# Fitting a minibinder to an MmcQ/YjbR family protein

The starting design is a helical minibinder of 82 residues with no reliably predicted placement on its target, an MmcQ/YjbR family DNA-binding protein from an unclassified Phenylobacterium. Nothing here has been made or tested in a laboratory: structures and outcomes alike are computed.

Target sequence: MTEAEFRALCLSFPDAVEGFNMGSTYFKANGKDLARLLGGGRAYFTGVPVEEVEMLVEAEPGTYWADNHYKNARCVVAQLEPLSAEVARGFLERRFRQVAKKAVLKAWEG

Starting binder: PSPVRALAEAFLKAIVALQRGSGEDFDSIRRAIFRLFREIKERAKRRGREEREEELERLERVFELFLKFLDREEKERRRRRR

The two are predicted to dock like this:
Amino acid sequence: MTEAEFRALCLSFPDAVEGFNMGSTYFKANGKDLARLLGGGRAYFTGVPVEEVEMLVEAEPGTYWADNHYKNARCVVAQLEPLSAEVARGFLERRFRQVAKKAVLKAWEG
Amino acid sequence: PSPVRALAEAFLKAIVALQRGSGEDFDSIRRAIFRLFREIKERAKRRGREEREEELERLERVFELFLKFLDREEKERRRRRR
Repeated sequence: MTEAEFRALCLSFPDAVEGFNMGSTYFKANGKDLARLLGGGRAYFTGVPVEEVEMLVEAEPGTYWADNHYKNARCVVAQLEPLSAEVARGFLERRFRQVAKKAVLKAWEG
Repeated sequence: PSPVRALAEAFLKAIVALQRGSGEDFDSIRRAIFRLFREIKERAKRRGREEREEELERLERVFELFLKFLDREEKERRRRRR
């Protein structure tokens, strides 16, 4: 998917807001990180179980990278170009469920 | 796509389905993924000996990591329900 498509997908979540920090675009929901757009066609996903991060990096080391932040073992960086919208939405929906308030989540799920 | 990549993509699709389905049966998912793993493993065995060994090792590591993920998710969802 393209960076423009990814941006639109992130902003499609309730209360999602866009901001900028040190040359990166970040997206937040309920005041917490939802995802980031890193430039160079790369996205940053958080709230990812360590076992899943290890699996992704093992399976596709050219597509997925473990983040080297000292605290972010539950993060993965991915190339957007080979990523389908369905996979990207899966990462975002899981994170949204982790950060959204219960009332918002209930209304969003219907 | 390599067999390892195909397996990982199937696992990611299963993860997405789990997130959207509140009544997903973890045992059914384990059975489906085990069948897929066997099919991919048999296909990998038909390749050359050297490619087969490396590919089988990676397939097994990815499969084990996914099973650990499923076990963890099942335990956490049981706790969150009550």

Each candidate carries edits to the template, the best binder so far, and is compared with it. Edits are kept only when a candidate becomes the new template.

## The binder's first and third helices

What happens when F11E puts a charge on helix 1 and F66W enlarges a ring on helix 3?

Result: Predicted binding is weaker. Losing a hydrophobic ring may be costly, but neither design has a dependable pose to explain it.

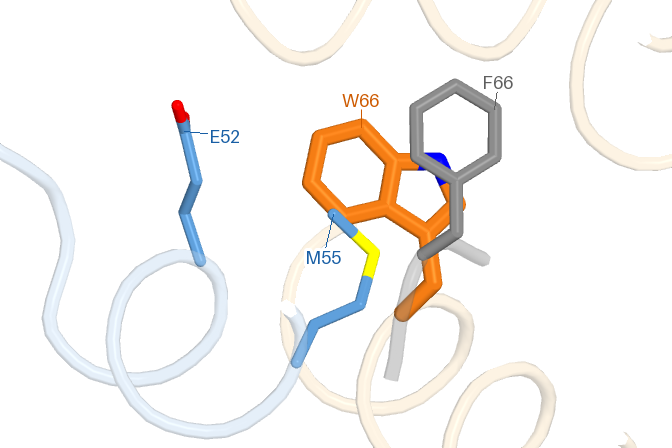
F66W near target Glu52 and Met55, with the old side chain gray, the new one orange and target residues blue. In every panel, a dashed line is a polar contact in that particular model; the text goes by what most predictions agree on, which may be fewer bonds.

How does helix 1 respond to R5Q with L12E?

Result: The candidate underperforms in silico. It loses a positive charge and trades a leucine for an acid, which might suit an acidic target surface poorly, though its placement is unresolved.

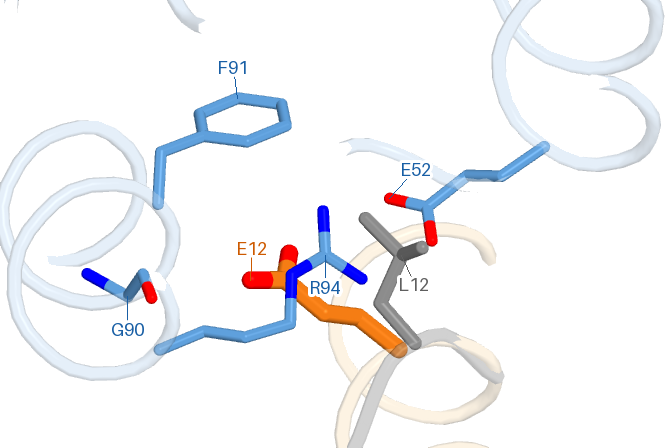
L12E near target Glu52, Phe91 and Arg94, with the old binder laid onto the new pose.

What about L12I, which moves a side-chain branch, and F69Y, which adds a hydroxyl on helix 3?

Result: Computed binding is essentially unchanged. Both edits largely preserve side-chain size, and the binder still has no clear seat.

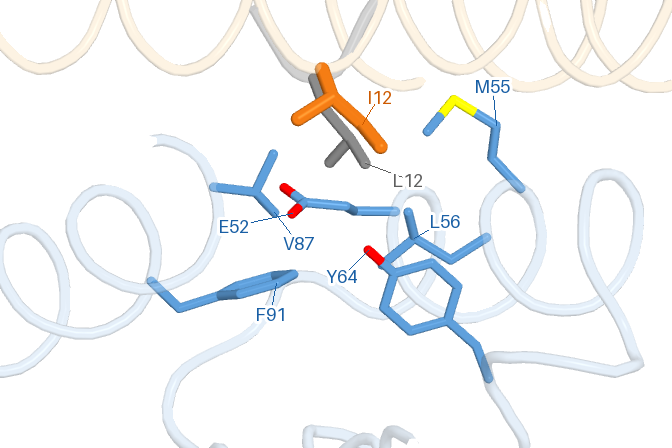
L12I among target Leu56, Tyr64 and Val87.

Suppose E9R reverses a charge on helix 1 while L65M makes a helix 3 side chain more flexible?

Result: Predicted binding stays about level. No trustworthy contacts emerge, and the starting design remains the template.

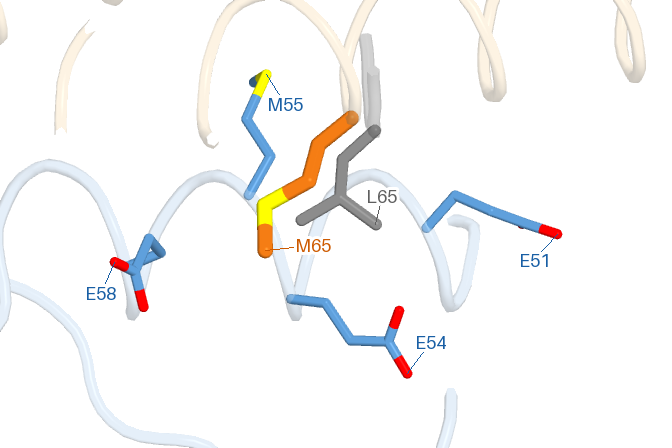
L65M beside target Glu51, Met55 and Glu58.

What do tyrosines do on helices 1 and 3, through I15Y and F69Y?

Result: Computed binding goes down. With the pose still uncertain, contacts offer no explanation.

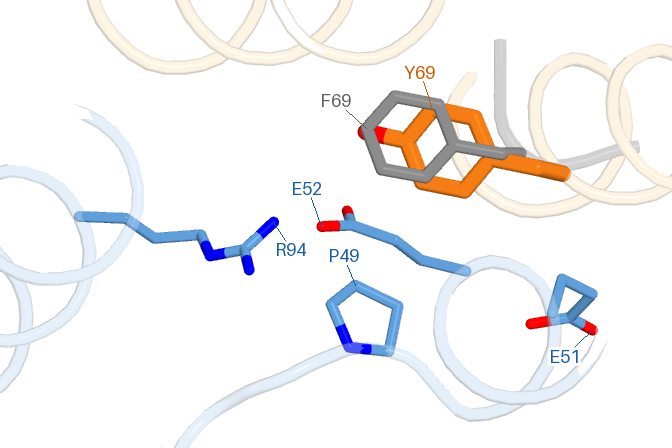
F69Y near target Pro49, Glu51, Glu52 and Arg94.

And if F69Y comes with Q19E, turning a helix 1 amide into an acid?

Result: This pair is expected to hurt. F69Y also appeared in a neutral candidate, so suspicion leans toward the new charge, without a settled pose to confirm it.

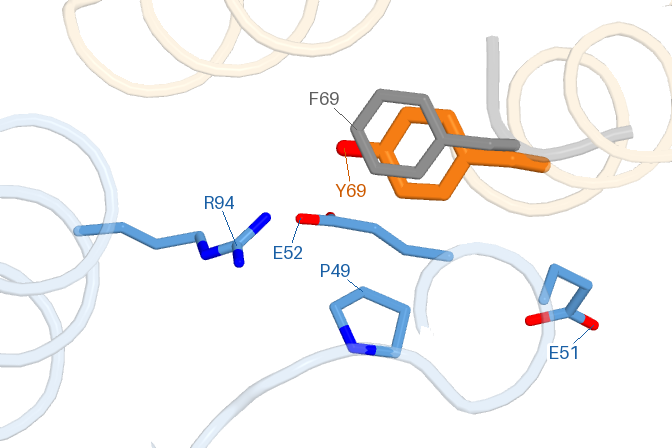
F69Y with target Pro49, Glu51, Glu52 and Arg94 around it.

## The contact face and helix 2 behind it

What follows from I15F on helix 1 and I40L on helix 2?

Result: The candidate outperforms the template in silico and replaces it. A credible pose appears, with binder Phe15 resting against target Gly90, Phe91 and Arg94. Glycine has no side chain, so it plausibly leaves room for a broad ring. Binder Leu40 makes no lasting target contact, but could contribute through the fold.

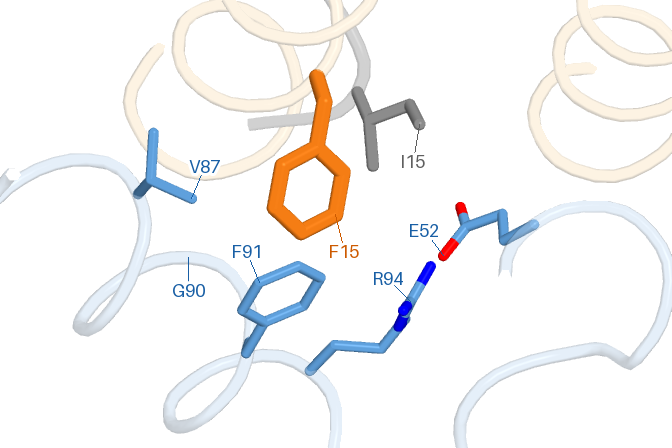
I15F beside target Gly90, Phe91 and Arg94.

How does helix 3 take V62I and K75R?

Result: Predicted binding is weaker. Binder Val62 lies against target Met55 in the template, while Lys75 has no regular partner. The candidate loses its defined pose, perhaps because the extra methyl group at position 62 alters the fit.

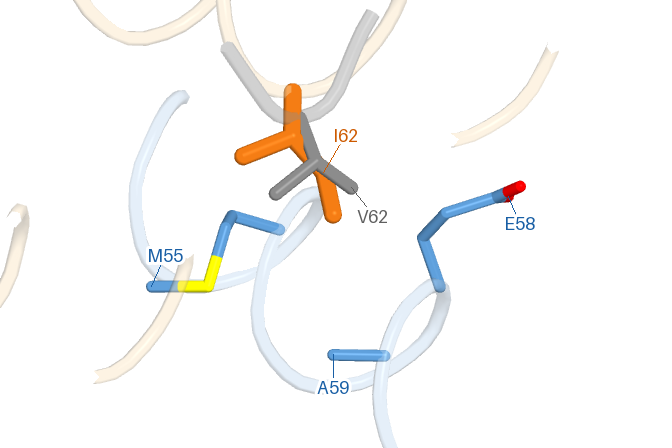
V62I near target Met55, Glu58 and Ala59.

What if V62I is paired with I33M on helix 2?

Result: The candidate underperforms in silico. Binder Ile62 keeps target Met55 and adds Glu58 and Ala59, while position 33 stays out of the interface. Binder Leu12 gains target Met55, and binder Arg61 forms a salt bridge to target Glu58. However, binder Val16 leaves target Val87, and binder Gln19 trades target Gly90 and a hydrogen bond to Arg97 for contact with Arg94. The helix 1 losses may outweigh the gains.

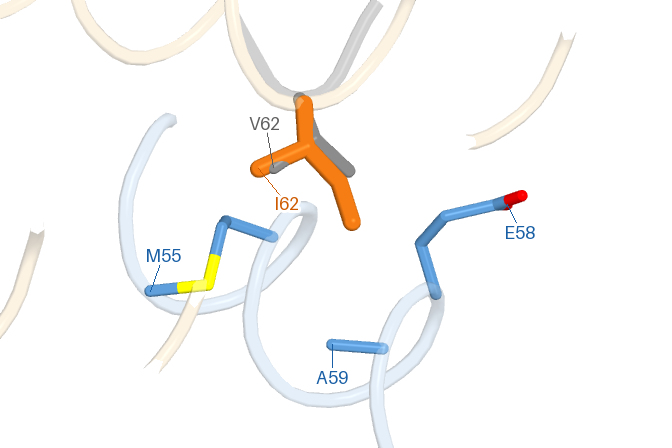
V62I alongside target Met55, Glu58 and Ala59.

How does I33M fare with L65K?

Result: Computed binding goes down sharply. Binder Leu65 sits against target Glu51 and Met55 in the template, and the candidate cannot be placed reliably. Lysine might seem suited to a glutamate neighbor, but leucine's nonpolar fit against methionine may matter more.

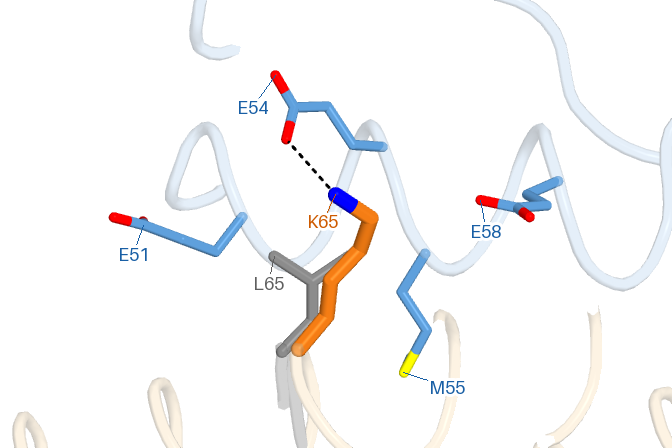
L65K among target Glu51, Glu54, Met55 and Glu58.

What comes of L36I and R47A, both on helix 2?

Result: Predicted binding is much weaker. Neither original residue steadily touches the target, yet the pose becomes uncertain. Contacts do not explain this, although isoleucine's branch near the backbone could disturb the binder's own packing.

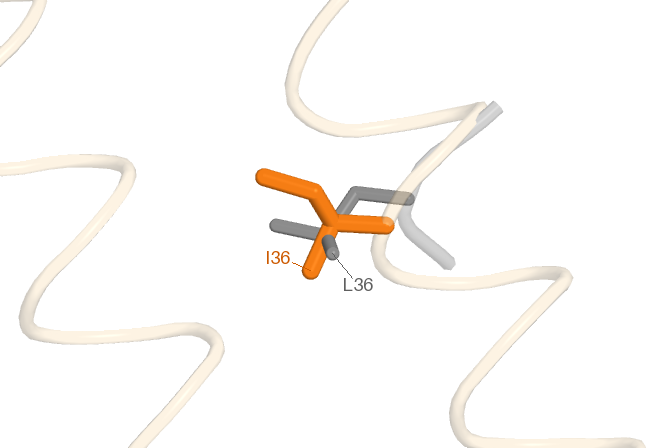
L36I with the candidate laid onto the earlier pose, and no target residue near enough to draw.

## Around target Met55, Val87 and Gly90

What is the effect of Q19R with L65T?

Result: The pair is expected to hurt badly. In the template, binder Gln19 touches target Gly90 and hydrogen-bonds to Arg97. An arginine there might repel target Arg97, while the smaller, polar threonine might cover target Met55 poorly. No firm pose remains to separate these possibilities.

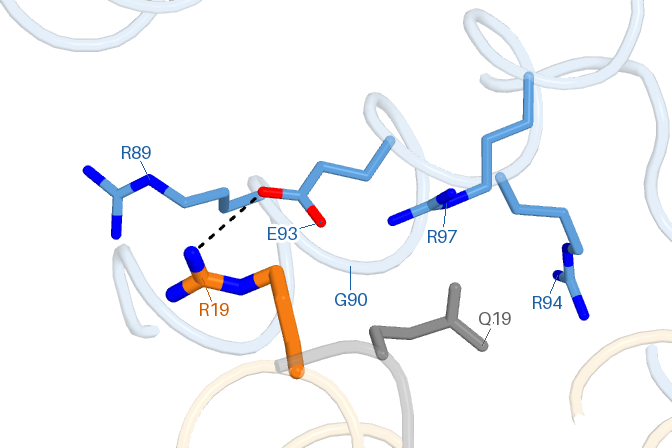
Q19R near target Gly90, Glu93, Arg94 and Arg97.

Where do L12R and L65F take the design?

Result: Computed binding drops steeply. Binder Leu12 nestles against target Leu56 and Val87 in the template, a nonpolar setting probably unsuited to a charge. Phenylalanine also adds bulk at position 65, and either edit could account for the loss of a clear pose.

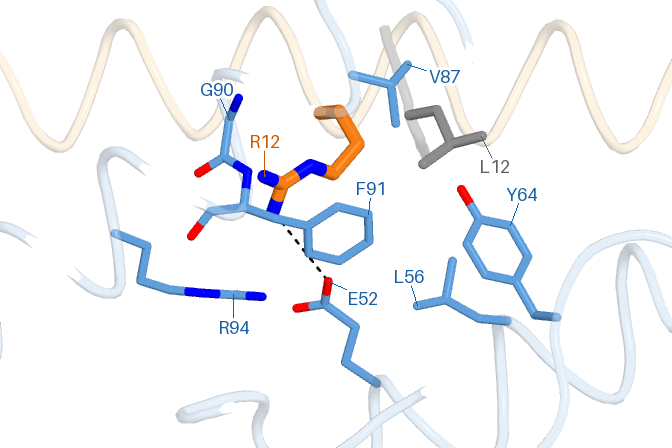
L12R among target Leu56, Tyr64, Val87 and Phe91.

What if two acids go, through E9N on helix 1 and E73H on helix 3?

Result: The candidate underperforms by a wide margin in silico. Binder Glu9 lies near the like charge of target Glu60, and binder Glu73 only grazes target Arg94. Removing a repulsion sounds useful, so these contacts give little reason for the pose becoming unreliable.

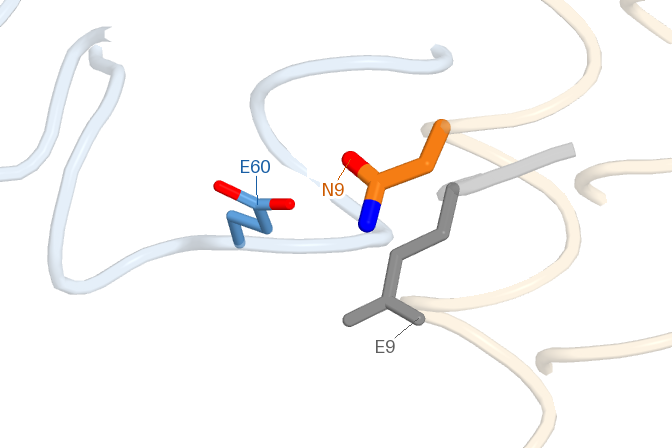
E9N beside target Glu60.

How do R5Y and L65I compare with the template?

Result: Predicted binding is far weaker. Binder Arg5 only brushes target Ala59 and Glu60, but its charge may still complement that acid. Isoleucine also reshapes the side chain facing target Met55. The placement becomes doubtful, and neither edit can be singled out.

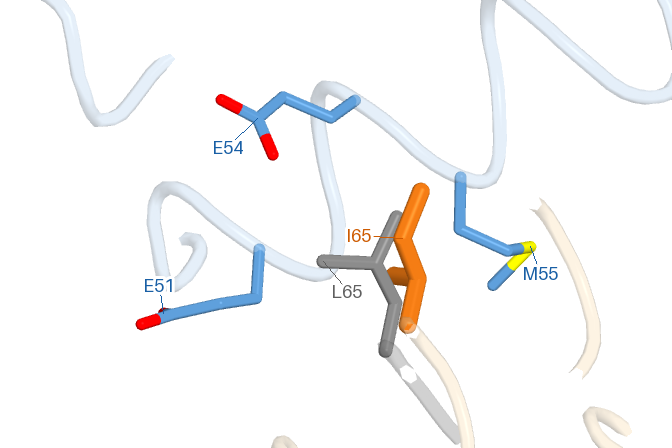
L65I near target Glu51, Glu54 and Met55.

What happens when two arginines are replaced, by R47A on helix 2 and R61K on helix 3?

Result: Computed binding goes up, and both edits enter the template. Binder Arg61 had a salt bridge to target Glu54, whereas neither Lys61 nor Ala47 holds a target contact, leaving the gain unexplained. R47A also appeared in a much poorer candidate, so its partner edit seems to matter.

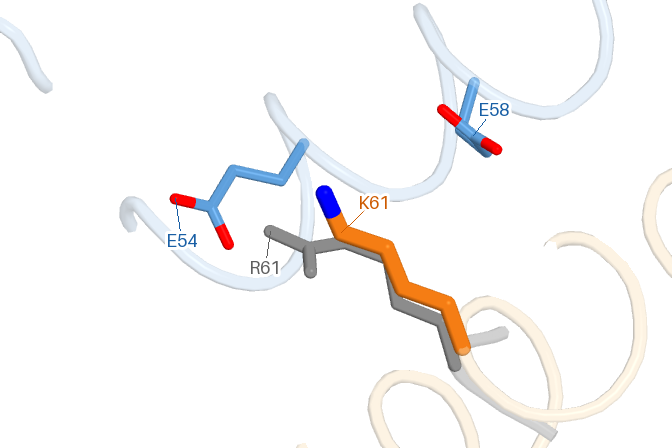
R61K near target Glu54 and Glu58.

What about shortening two helix 2 side chains with I29S and K41A?

Result: These edits are expected to hurt greatly. Neither original residue consistently meets the target, yet the binder loses its defined seat. Replacing a hydrophobic isoleucine with serine might loosen the helical bundle.

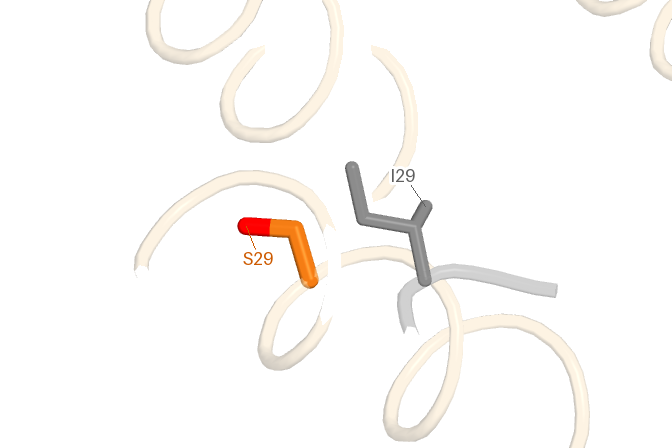
I29S with the candidate laid onto the earlier pose, and no target residue within drawing range.

How does helix 1 respond when F15Y adds a hydroxyl and Q19N shortens an amide side chain?

Result: Predicted binding is much stronger, making this the new template. Binder Phe15 lay against target Gly90, Phe91 and Arg94, and binder Gln19 against target Gly90. Now Tyr15 merely skims target Glu52, and Asn19 skims target Arg94.

The whole pose shifts. Binder Arg5 reaches target Pro82, binder Ala8 moves from target Ala59 to Glu60, and binder Glu9 hydrogen-bonds to target Ser84. Meanwhile, binder Phe11 and Val16 leave target Glu52 and Glu86, respectively. The benefit probably comes from this reseating. Tyr15 appeared in an earlier losing pair, so its value may depend on context.

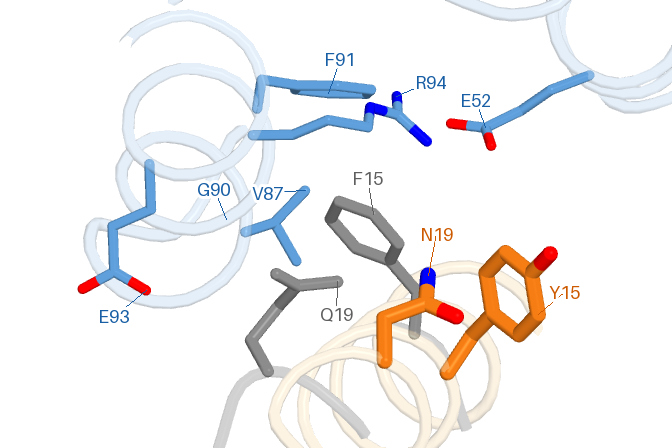
F15Y and Q19N near target Glu52, Gly90, Phe91 and Arg94.

## The interface as a whole

The best design carries I15Y, Q19N, I40L, R47A and R61K relative to the start. It far outperforms the start in silico and has a confidently predicted interface.

Best binder: PSPVRALAEAFLKAYVALNRGSGEDFDSIRRAIFRLFRELKERAKRAGREEREEELERLEKVFELFLKFLDREEKERRRRRR

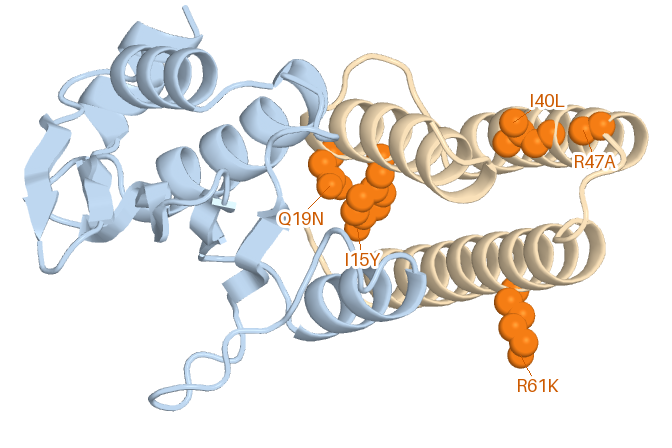
The whole complex, with the target pale blue, the binder pale orange and side chains that differ from the start as orange spheres.

The predictions favor a hydrophobic center built from helices 1 and 3. Binder Phe11, Leu65, Phe66 and Phe69 gather around target Met55, while binder Val62 meets target Ala59. Binder Leu12 fits against target Leu56, Tyr64 and Val87, and binder Val16 covers target Gly90.

Around that center, they favor positive side chains facing the target's acids: binder Arg5, Arg20 and Arg72 form salt bridges to target Glu60, Glu93 and Glu51, respectively, and binder Lys13 rests on target Glu86. Hydrogen bonds join binder Glu9 to target Ser84, and binder Arg58 to the backbone of target Ala59. Binder Tyr15 and Asn19 are favored together despite their light contacts.

Because edits come in pairs, what to avoid is less certain. The predictions lean against a charge at binder position 12, isoleucine at 62, and replacing Leu65 once the binder is seated. They also counsel care with helix 2, where edits can sharply lower computed binding even at positions outside the interface.